# Side-chain swaps in an antibody against a Bacillus tetraphosphatase

The target is the symmetrical bis(5'-nucleosyl)-tetraphosphatase from Bacillus.

Target sequence: MLYKEIYSFSPTGKIENDIKDFLLKYNQKPTYKHSIRVANEARKIAKMFYEDEEKAAIAGYLHDISAIFPNEVRIVVAEEFGIEILEEERKFPMIIHQKLSRVIAKEIFKVHDEETLNAICCHTTLRKHATKMDLVLFVADKIEWDQNGTPPYLVEVKKGLEKSLEHAAFAYISYLWDRKDTLKVLHPWLEDAYWQLKEIVE

The site is mostly helical and mixes charged, polar and hydrophobic residues. The binder is an antibody Fv.

Starting sequences: VH: QVQLVQSGAEVKKPGASVKVSCKASGYIFEDYYIHWVRQAPGQGLEWMGYIIIMFDFRKYNEKFKGKATMTSDTSASTAYMELSSLRSDDTAVYYCARMDVSSDDDTVYWGQGTTVTVSS VL: DIVMTQSPSTLSASVGDRVTITCKASQSIDEFVAWYQQKPGKAPKLLISDSDKLTSGVPSRFSGSGSGTEFTLTISSLQPDDFATYFCQQDLSAEVTFGQGTKLEIK

Folding the sequences together gives this model.
Amino acid sequence: MLYKEIYSFSPTGKIENDIKDFLLKYNQKPTYKHSIRVANEARKIAKMFYEDEEKAAIAGYLHDISAIFPNEVRIVVAEEFGIEILEEERKFPMIIHQKLSRVIAKEIFKVHDEETLNAICCHTTLRKHATKMDLVLFVADKIEWDQNGTPPYLVEVKKGLEKSLEHAAFAYISYLWDRKDTLKVLHPWLEDAYWQLKEIVE
Amino acid sequence: QVQLVQSGAEVKKPGASVKVSCKASGYIFEDYYIHWVRQAPGQGLEWMGYIIIMFDFRKYNEKFKGKATMTSDTSASTAYMELSSLRSDDTAVYYCARMDVSSDDDTVYWGQGTTVTVSS
Amino acid sequence: DIVMTQSPSTLSASVGDRVTITCKASQSIDEFVAWYQQKPGKAPKLLISDSDKLTSGVPSRFSGSGSGTEFTLTISSLQPDDFATYFCQQDLSAEVTFGQGTKLEIK
Repeated sequence: MLYKEIYSFSPTGKIENDIKDFLLKYNQKPTYKHSIRVANEARKIAKMFYEDEEKAAIAGYLHDISAIFPNEVRIVVAEEFGIEILEEERKFPMIIHQKLSRVIAKEIFKVHDEETLNAICCHTTLRKHATKMDLVLFVADKIEWDQNGTPPYLVEVKKGLEKSLEHAAFAYISYLWDRKDTLKVLHPWLEDAYWQLKEIVE
Repeated sequence: QVQLVQSGAEVKKPGASVKVSCKASGYIFEDYYIHWVRQAPGQGLEWMGYIIIMFDFRKYNEKFKGKATMTSDTSASTAYMELSSLRSDDTAVYYCARMDVSSDDDTVYWGQGTTVTVSS
Repeated sequence: DIVMTQSPSTLSASVGDRVTITCKASQSIDEFVAWYQQKPGKAPKLLISDSDKLTSGVPSRFSGSGSGTEFTLTISSLQPDDFATYFCQQDLSAEVTFGQGTKLEIK
């Protein structure tokens, strides 16, 4: 396996330092900064909704840990990990990072909590029947986005947080849905989440 | 000790090719990027691209696409950069470098440089 | 491309002087600036990473500061060994860029 060298990484258990060492080794400085911001935001949102703050922070720290893989290799790496790849993900391999990050979190960083792993696995697209932890991480990631400037949807997401996690997540998904003609792909998990959240919040 | 040792100086005619080698030692070669940087006489440093050894993946500065080809041989712990269709303005010192800084290793490592001279 | 602009391009100074070299980025790069020293015929040597982190073995008279778009390298009291060319580098990602360089010459 060409990618087994990443398994030589030995986490110390101090997760903030461990992700720094891992991501900077592979020149992913913006991802490291983004992961810290998302972890801090996820912790805040978890506290607000009486969810496990430490699980939320761990999910935030690790949600983009697969950024070490260039987009060009993500299909090959996912196949070597035995990950099911959807047609939409073959068209736009960037989305595979959520599934790859779950694998790295479990196998390299030794995260065993399925609630945390599942939140990581759908943090970009969400999913139907999303748990509260899925929603915490999803919303935190969209608030502390990895682009310059203020997210265009930020005001509506924060208004949604005053009501519920579901209202906040739907504020973001609705923003995308209204603009779906501009998306490279419409991921089936995101579509499922849209319709389910619409029923919940409307 | 981490070292990058490059092949010796080359003198070439316009239109020829040259292949510069960069042999790494003192670390796990596959774990790190190798960057290539050139410096024309009296000029600054110019980034040419990198190779991610682990993934056999290359990213070139747009200026050098079609001019430079970066490869590696993991069994020899050696990176290569080939320049094709040489012109006089390709005359420069060419460096390989490992530029990753971490909590365990707070410095970078440069090869000694390879002078390529292109003259008719 | 992130453009790094250094100033001055040439600086004349005497042993014992305090000198400052400035580097401006065309966009925010947070703290992700490195500073290098290069002597004629030699590869560059890393002095400072992450804007202000002095590399092991580099004399404490070298210091760096800045974040966002403006960064400085300061040498508090020049020594004869410090006459060289200095480069800033952004390394926000692996697609790095260098400033044009500052040649520090003896007055």

All structures and binding outcomes here come from computation, and none from experiment. Numbering runs sequentially along each chain, without a standard antibody scheme. Binder residues are marked heavy or light, and unmarked residues are the target's. Each trial modifies the current lead, initially the starting design.

## Trial 1: heavy Phe57 to Tyr; light Asp30 to Ser, Leu92 to Tyr

Q: Would ordering these swaps be expected to give me a better binder?

A: No, a worse one is predicted. In the current lead, heavy Phe57 rests against Pro70 and Glu72, light Leu92 meets Pro30, and light Asp30 grazes Lys33. The variant cannot be placed reliably, so contacts cannot explain the loss.

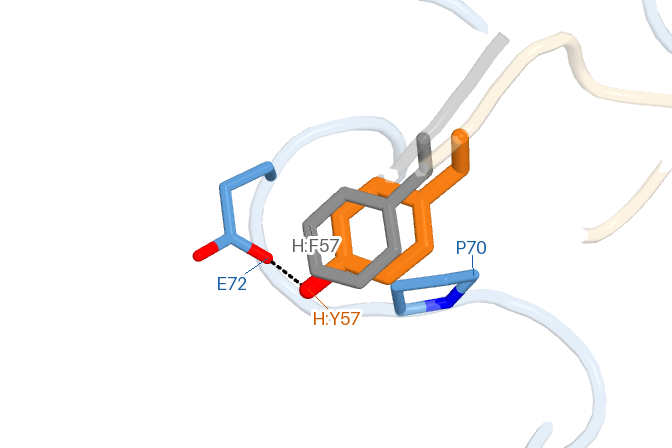
Heavy Phe57 to Tyr beside Pro70 and Glu72, with the old side chain gray, the new orange and target residues blue. Throughout, dashed lines are the polar contacts of just the one model drawn; a bond that most other predictions lack is treated as absent in the text.

## Trial 2: heavy Phe57 to Lys, Ser103 to Arg; light Phe32 to Gln

Q: Do these swaps weaken or strengthen binding?

A: They greatly weaken predicted binding, leaving no dependable structure. Heavy Ser103's hydrogen bond to Asp21 may suffer, as may the packing supplied by two rings: heavy Phe57 against Pro70, and light Phe32 against Lys29 and Lys33.

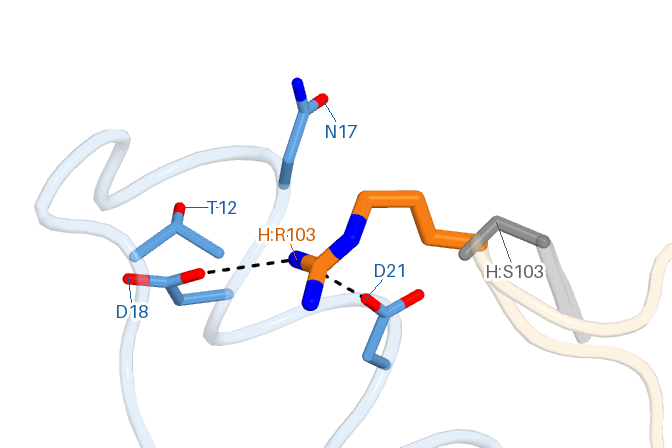
Heavy Ser103 to Arg near Asn17 and Asp21.

## Trial 3: heavy Asp31 to Gln, Phe55 to Leu, Phe57 to Leu

Q: Is this variant predicted to be the better binder?

A: No, predicted worse. Its placement is uncertain, but glutamine cannot keep heavy Asp31's salt bridge to Lys25, and the leucines replace both rings lying against Pro70.

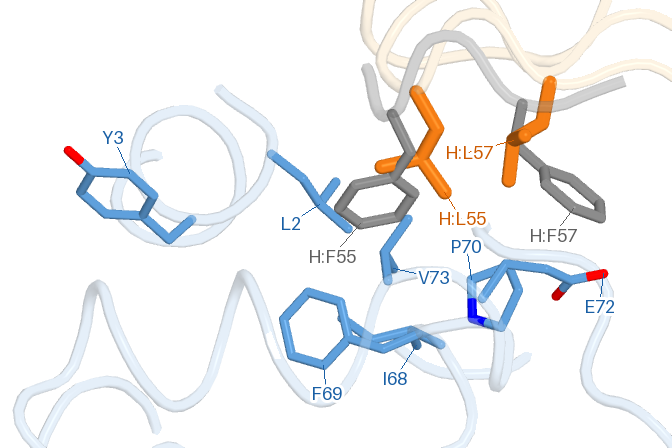
Heavy Phe55 and Phe57, each to Leu, around Phe69, Pro70 and Val73.

## Trial 4: heavy Asp31 to Trp, Tyr33 to Ile, Met54 to Trp

Q: Would ordering this variant improve on what I have?

A: No, it is modelled as worse, with no trustworthy structure. Tryptophans may crowd the places where heavy Asp31 meets Lys25 and heavy Met54 meets Glu5, Ile6 and Tyr26. Heavy Tyr33's hydrogen bond to the Tyr26 backbone is also at risk.

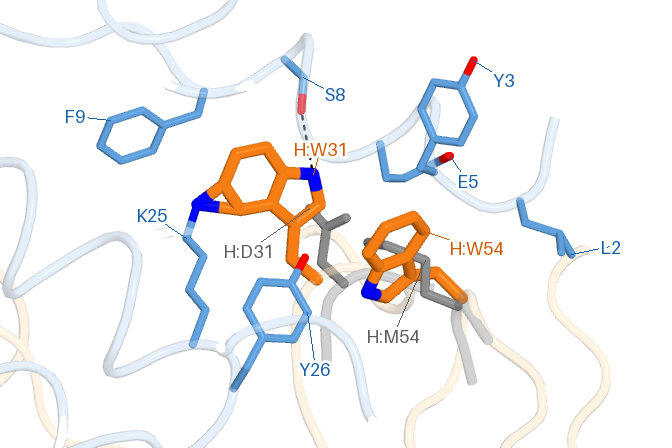
Heavy Met54 and Asp31, each to Trp, near Glu5, Lys25 and Tyr26.

## Trial 5: heavy Asp31 to Gly, Ile52 to His, Phe57 to Tyr

Q: Does this combination weaken or strengthen binding?

A: It strengthens predicted binding and becomes the current lead. Heavy Gly31 gives up the Lys25 salt bridge, heavy His52 grazes Tyr26, and heavy Tyr57 keeps Pro70. Heavy Ile28 gains Glu5, while Tyr26 packing passes from heavy Met54 to heavy Phe55. Glycine may let the loop resettle, though no swap is isolated.

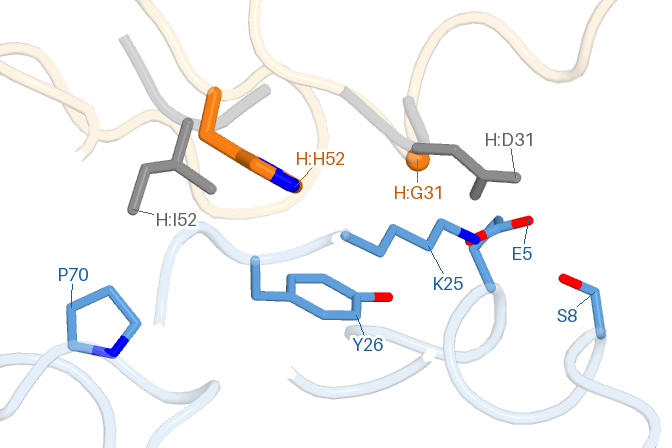
Heavy Asp31 to Gly and Ile52 to His near Lys25, Tyr26 and Pro70.

## Trial 6: heavy Tyr33 to Ala, Phe55 to Val; light Ala94 to Asp

Q: Is this design predicted to bind better?

A: No, predicted far worse, and its position is unresolved. Shrinking both heavy-chain rings plausibly strips packing from Tyr26 and the hydrophobic patch around Phe69, while light Asp94 adds charge where alanine touches Asn27.

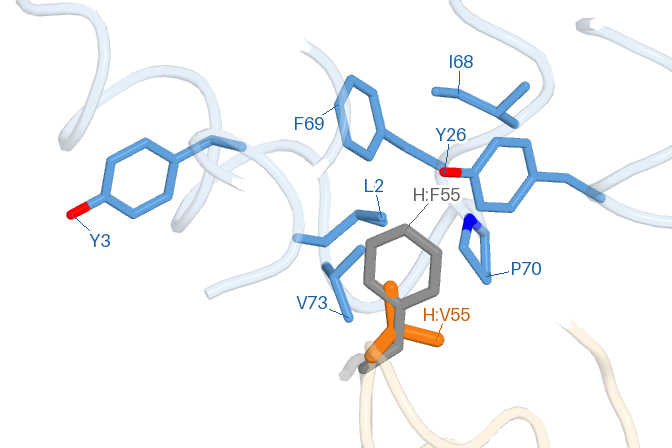
Heavy Phe55 to Val among Tyr3, Tyr26, Phe69 and Val73.

## Trial 7: heavy Tyr33 to Val; light Leu92 to Tyr

Q: Should I expect a better binder if I order this pair?

A: No, expect a much worse one. The swaps alter heavy Tyr33's contacts with Tyr26 and Asn27 and light Leu92's with Pro30. Without a reliable structure, neither can be blamed alone.

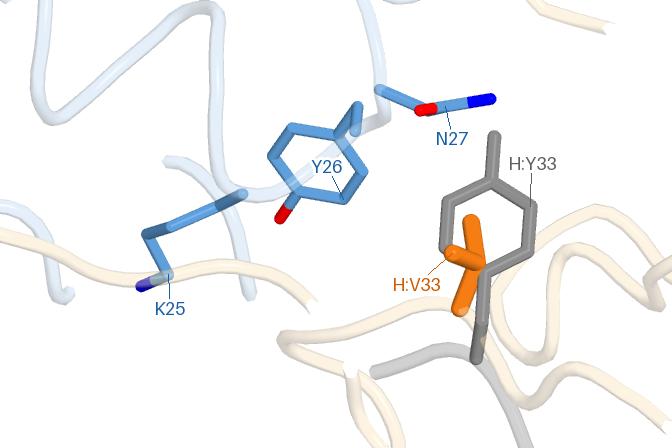
Heavy Tyr33 to Val beside Lys25, Tyr26 and Asn27.

## Trial 8: heavy Asp100 to Gln, Ser102 to Thr; light Val96 to Phe

Q: Does binding weaken or strengthen here?

A: It strengthens in the prediction, and all three swaps carry forward. Heavy Asp100 only brushes Lys25, whereas the longer, neutral glutamine lies against it and hydrogen-bonds to its backbone. That may help, but heavy Thr102, still skimming Asp21, and light Phe96, without steady target contact, could contribute indirectly.

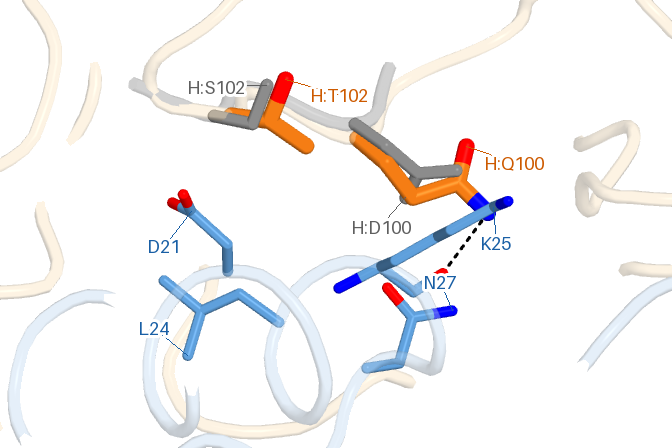
Heavy Asp100 to Gln and Ser102 to Thr near Asp21 and Lys25.

## Trial 9: heavy Phe55 to Ile, Val101 to Ile

Q: Is the double isoleucine variant predicted to be better?

A: No, predicted far worse. Heavy Ile55 keeps Phe69, Pro70 and Val73 but loses the ring's reach to Tyr3, Tyr26 and Ile68, and heavy Tyr33 loses Asn27. Heavy position 101 grazes Leu24 either way, so reduced packing is a plausible cause.

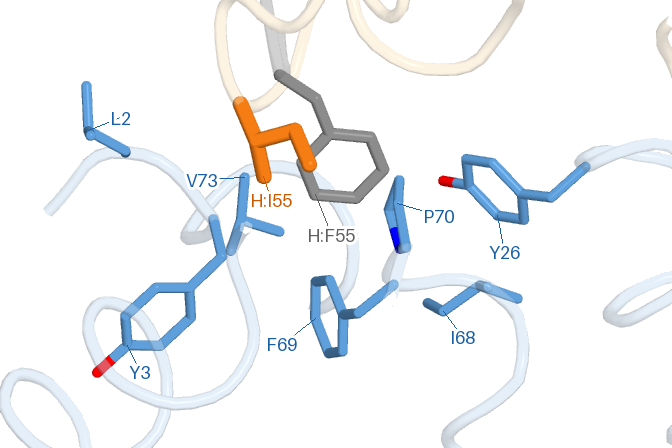
Heavy Phe55 to Ile among Tyr3, Tyr26, Ile68 and Phe69.

## Trial 10: light Glu31 to Asp, Phe32 to Asp, Ala94 to Asp

Q: Would ordering these aspartates get me a better binder?

A: No, the computed result is far worse. Light Glu31's salt bridge to Lys33, light Phe32's packing against Lys29 and Lys33, and light Ala94's contact with Asn27 are all at stake. Acids generally suit lysines, and no reliable structure explains the drop.

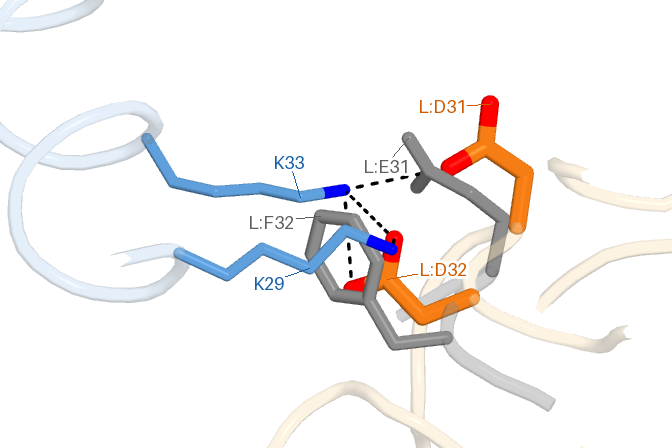
Light Phe32 and Glu31, each to Asp, beside Lys29 and Lys33.

## Trial 11: heavy Tyr33 to Val, Phe55 to Val

Q: Do the two valines weaken or strengthen binding?

A: They strengthen modelled binding and join the current lead. Heavy Val33 forms a backbone-to-backbone hydrogen bond with Lys25, and heavy Val55 retains Phe69 and Val73. Heavy Gln100 loses its Lys25 bond, but new hydrogen bonds link heavy Gly31 to Tyr26, heavy His35 to Asn27 and heavy His52 to Ile68.

Each valine appears in an earlier losing combination. Together, they may let the loops settle closer.

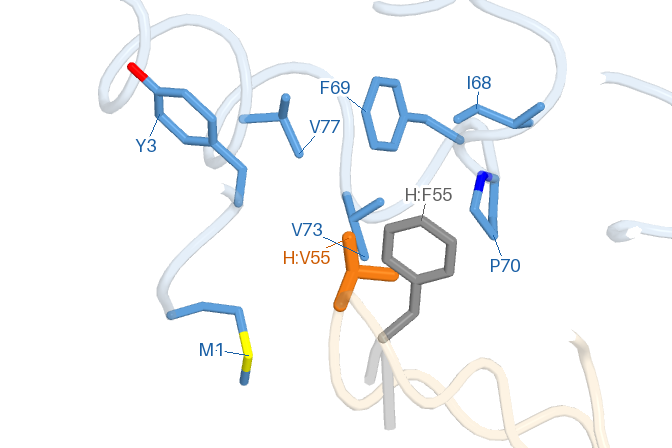
Heavy Phe55 to Val near Phe69, Pro70 and Val73.

## Trial 12: heavy Ile28 to Ser, Val55 to Phe, Ser103 to Tyr

Q: Is this combination predicted to be the better binder?

A: No, predicted much worse. Heavy Phe55 regains broad packing and heavy Ser28 hydrogen-bonds to Glu5. However, heavy Gly31 and Val33 lose their backbone bonds, and heavy Tyr103 lacks serine's side-chain bond to Asp21. Those bonds may matter more than the added packing.

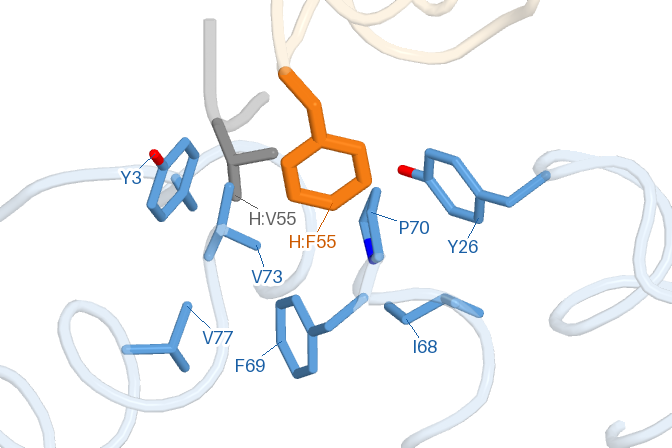
Heavy Val55 to Phe among Tyr3, Ile68, Phe69 and Val73.

## Trial 13: heavy Glu30 to Asn, Val55 to Glu, Ser103 to Thr

Q: Would I get a better binder by ordering these swaps?

A: No, a far worse one is predicted, with uncertain placement. Heavy Asn30 removes a like charge near Glu5, but heavy Glu55 brings charge to a hydrophobic patch, which is probably costly. Heavy Thr103 may also disturb the bonds to Asp21.

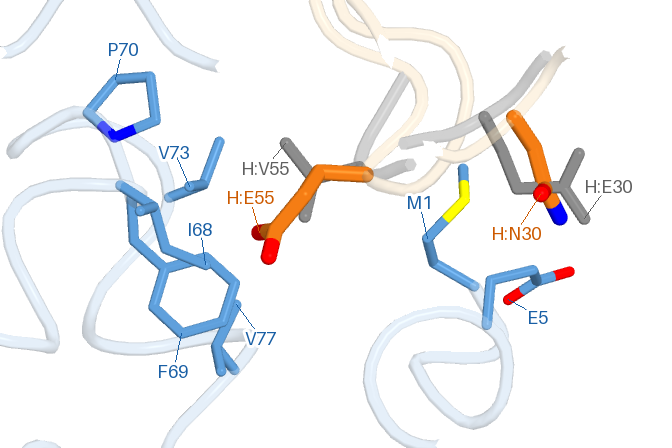
Heavy Val55 to Glu and Glu30 to Asn, overlaid on the current lead's pose, near Glu5, Phe69 and Val73.

## Trial 14: heavy Asp104 to Glu; light Phe32 to Asp, Leu92 to Tyr

Q: Does this set weaken or strengthen binding?

A: It strengthens predicted binding and becomes the current lead. Where the ring only packed, light Asp32 forms salt bridges with Lys29 and Lys33. Heavy Glu104 merely grazes Asp21, perhaps easing aspartate's repulsion, and light Tyr92 just brushes Pro30 and Asn148. Both light swaps also occur in losing variants, so context appears to matter.

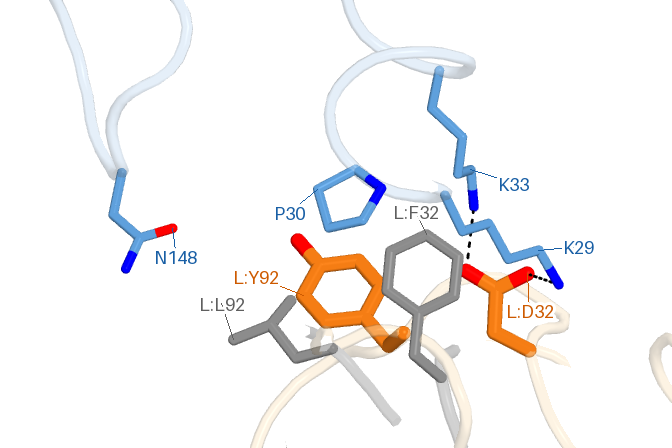
Light Phe32 to Asp and Leu92 to Tyr near Lys29, Pro30, Lys33 and Asn148.

## Trial 15: heavy Ile28 to Ser, His52 to Leu, Thr102 to Val

Q: Is this variant predicted to bind better?

A: No, predicted comparable, so the current lead stays. Heavy Leu52 keeps Tyr26 and Pro70 but loses the Ile68 hydrogen bond, while heavy Ser28 gains one to Glu5. Heavy Val102 trades Asp21 for Leu24. Gains and losses may roughly cancel.

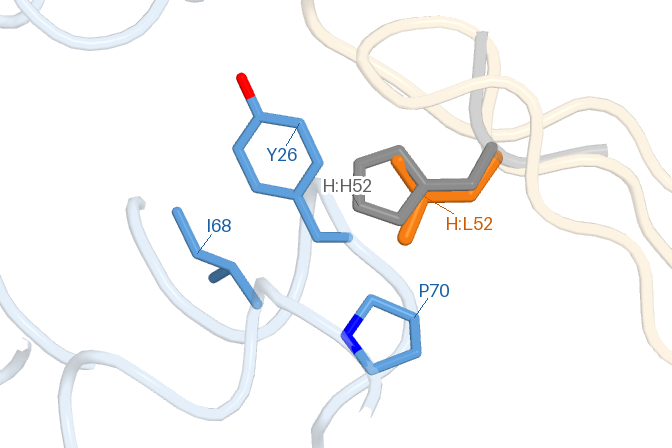
Heavy His52 to Leu beside Tyr26, Ile68 and Pro70.

## Trial 16: heavy Tyr32 to Asp, His35 to Tyr, Tyr57 to Arg

Q: Would ordering this design give me a better binder?

A: No, it is modelled as far worse. Charges replace the rings resting on Lys25 and Pro70, and heavy Tyr35 adds bulk near Asn27. With no dependable structure, the cause stays open.

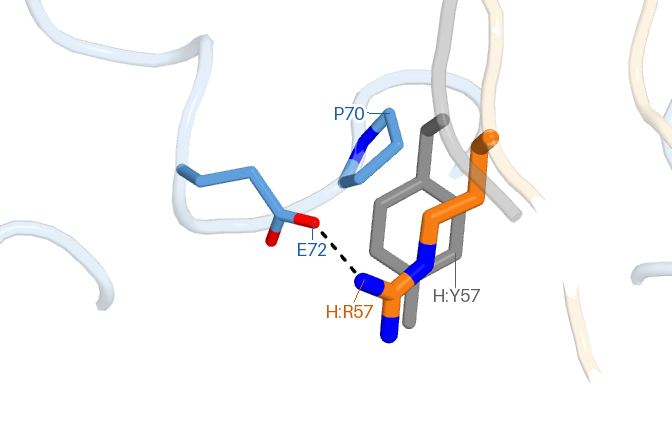
Heavy Tyr57 to Arg beside Pro70 and Glu72.

## What this target wants

The best design comes from trial 14 and also carries the swaps of trials 5, 8 and 11. It is predicted to bind far better than the start, with a confidently modelled interface.

Final sequences: VH: QVQLVQSGAEVKKPGASVKVSCKASGYIFEGYVIHWVRQAPGQGLEWMGYIHIMVDYRKYNEKFKGKATMTSDTSASTAYMELSSLRSDDTAVYYCARMQVTSEDDTVYWGQGTTVTVSS VL: DIVMTQSPSTLSASVGDRVTITCKASQSIDEDVAWYQQKPGKAPKLLISDSDKLTSGVPSRFSGSGSGTEFTLTISSLQPDDFATYFCQQDYSAEFTFGQGTKLEIK

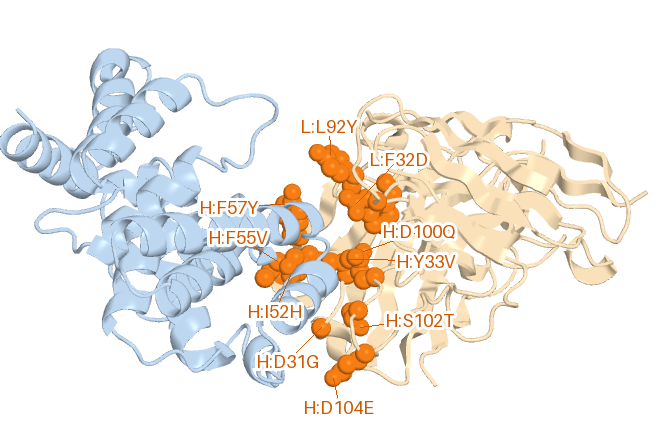
The final complex, with the target pale blue, the binder pale orange and changed side chains as orange spheres.

The predictions favor light-chain acids facing the lysines: light Asp32 bridges Lys29 and Lys33, supported by light Asp30, Asp50 and Asp91. Across Tyr3, Tyr26, Phe69, Pro70 and Val73, they favor uncharged packing from heavy His52, Met54, Val55 and Tyr57.

They also favor compact valines paired at heavy 33 and 55, with the heavy Val33 backbone bonded to Lys25. Neutral polar side chains supply further hydrogen bonds, heavy Gln100 to Asn27 and heavy Ser103 to Asp21.

Combinations that put charge at heavy 55 or 57, enlarge heavy Ser103, or leave valine at only one of heavy 33 and 55 are predicted to fare poorly. Every trial combines swaps, so judge each side chain together with its neighbors.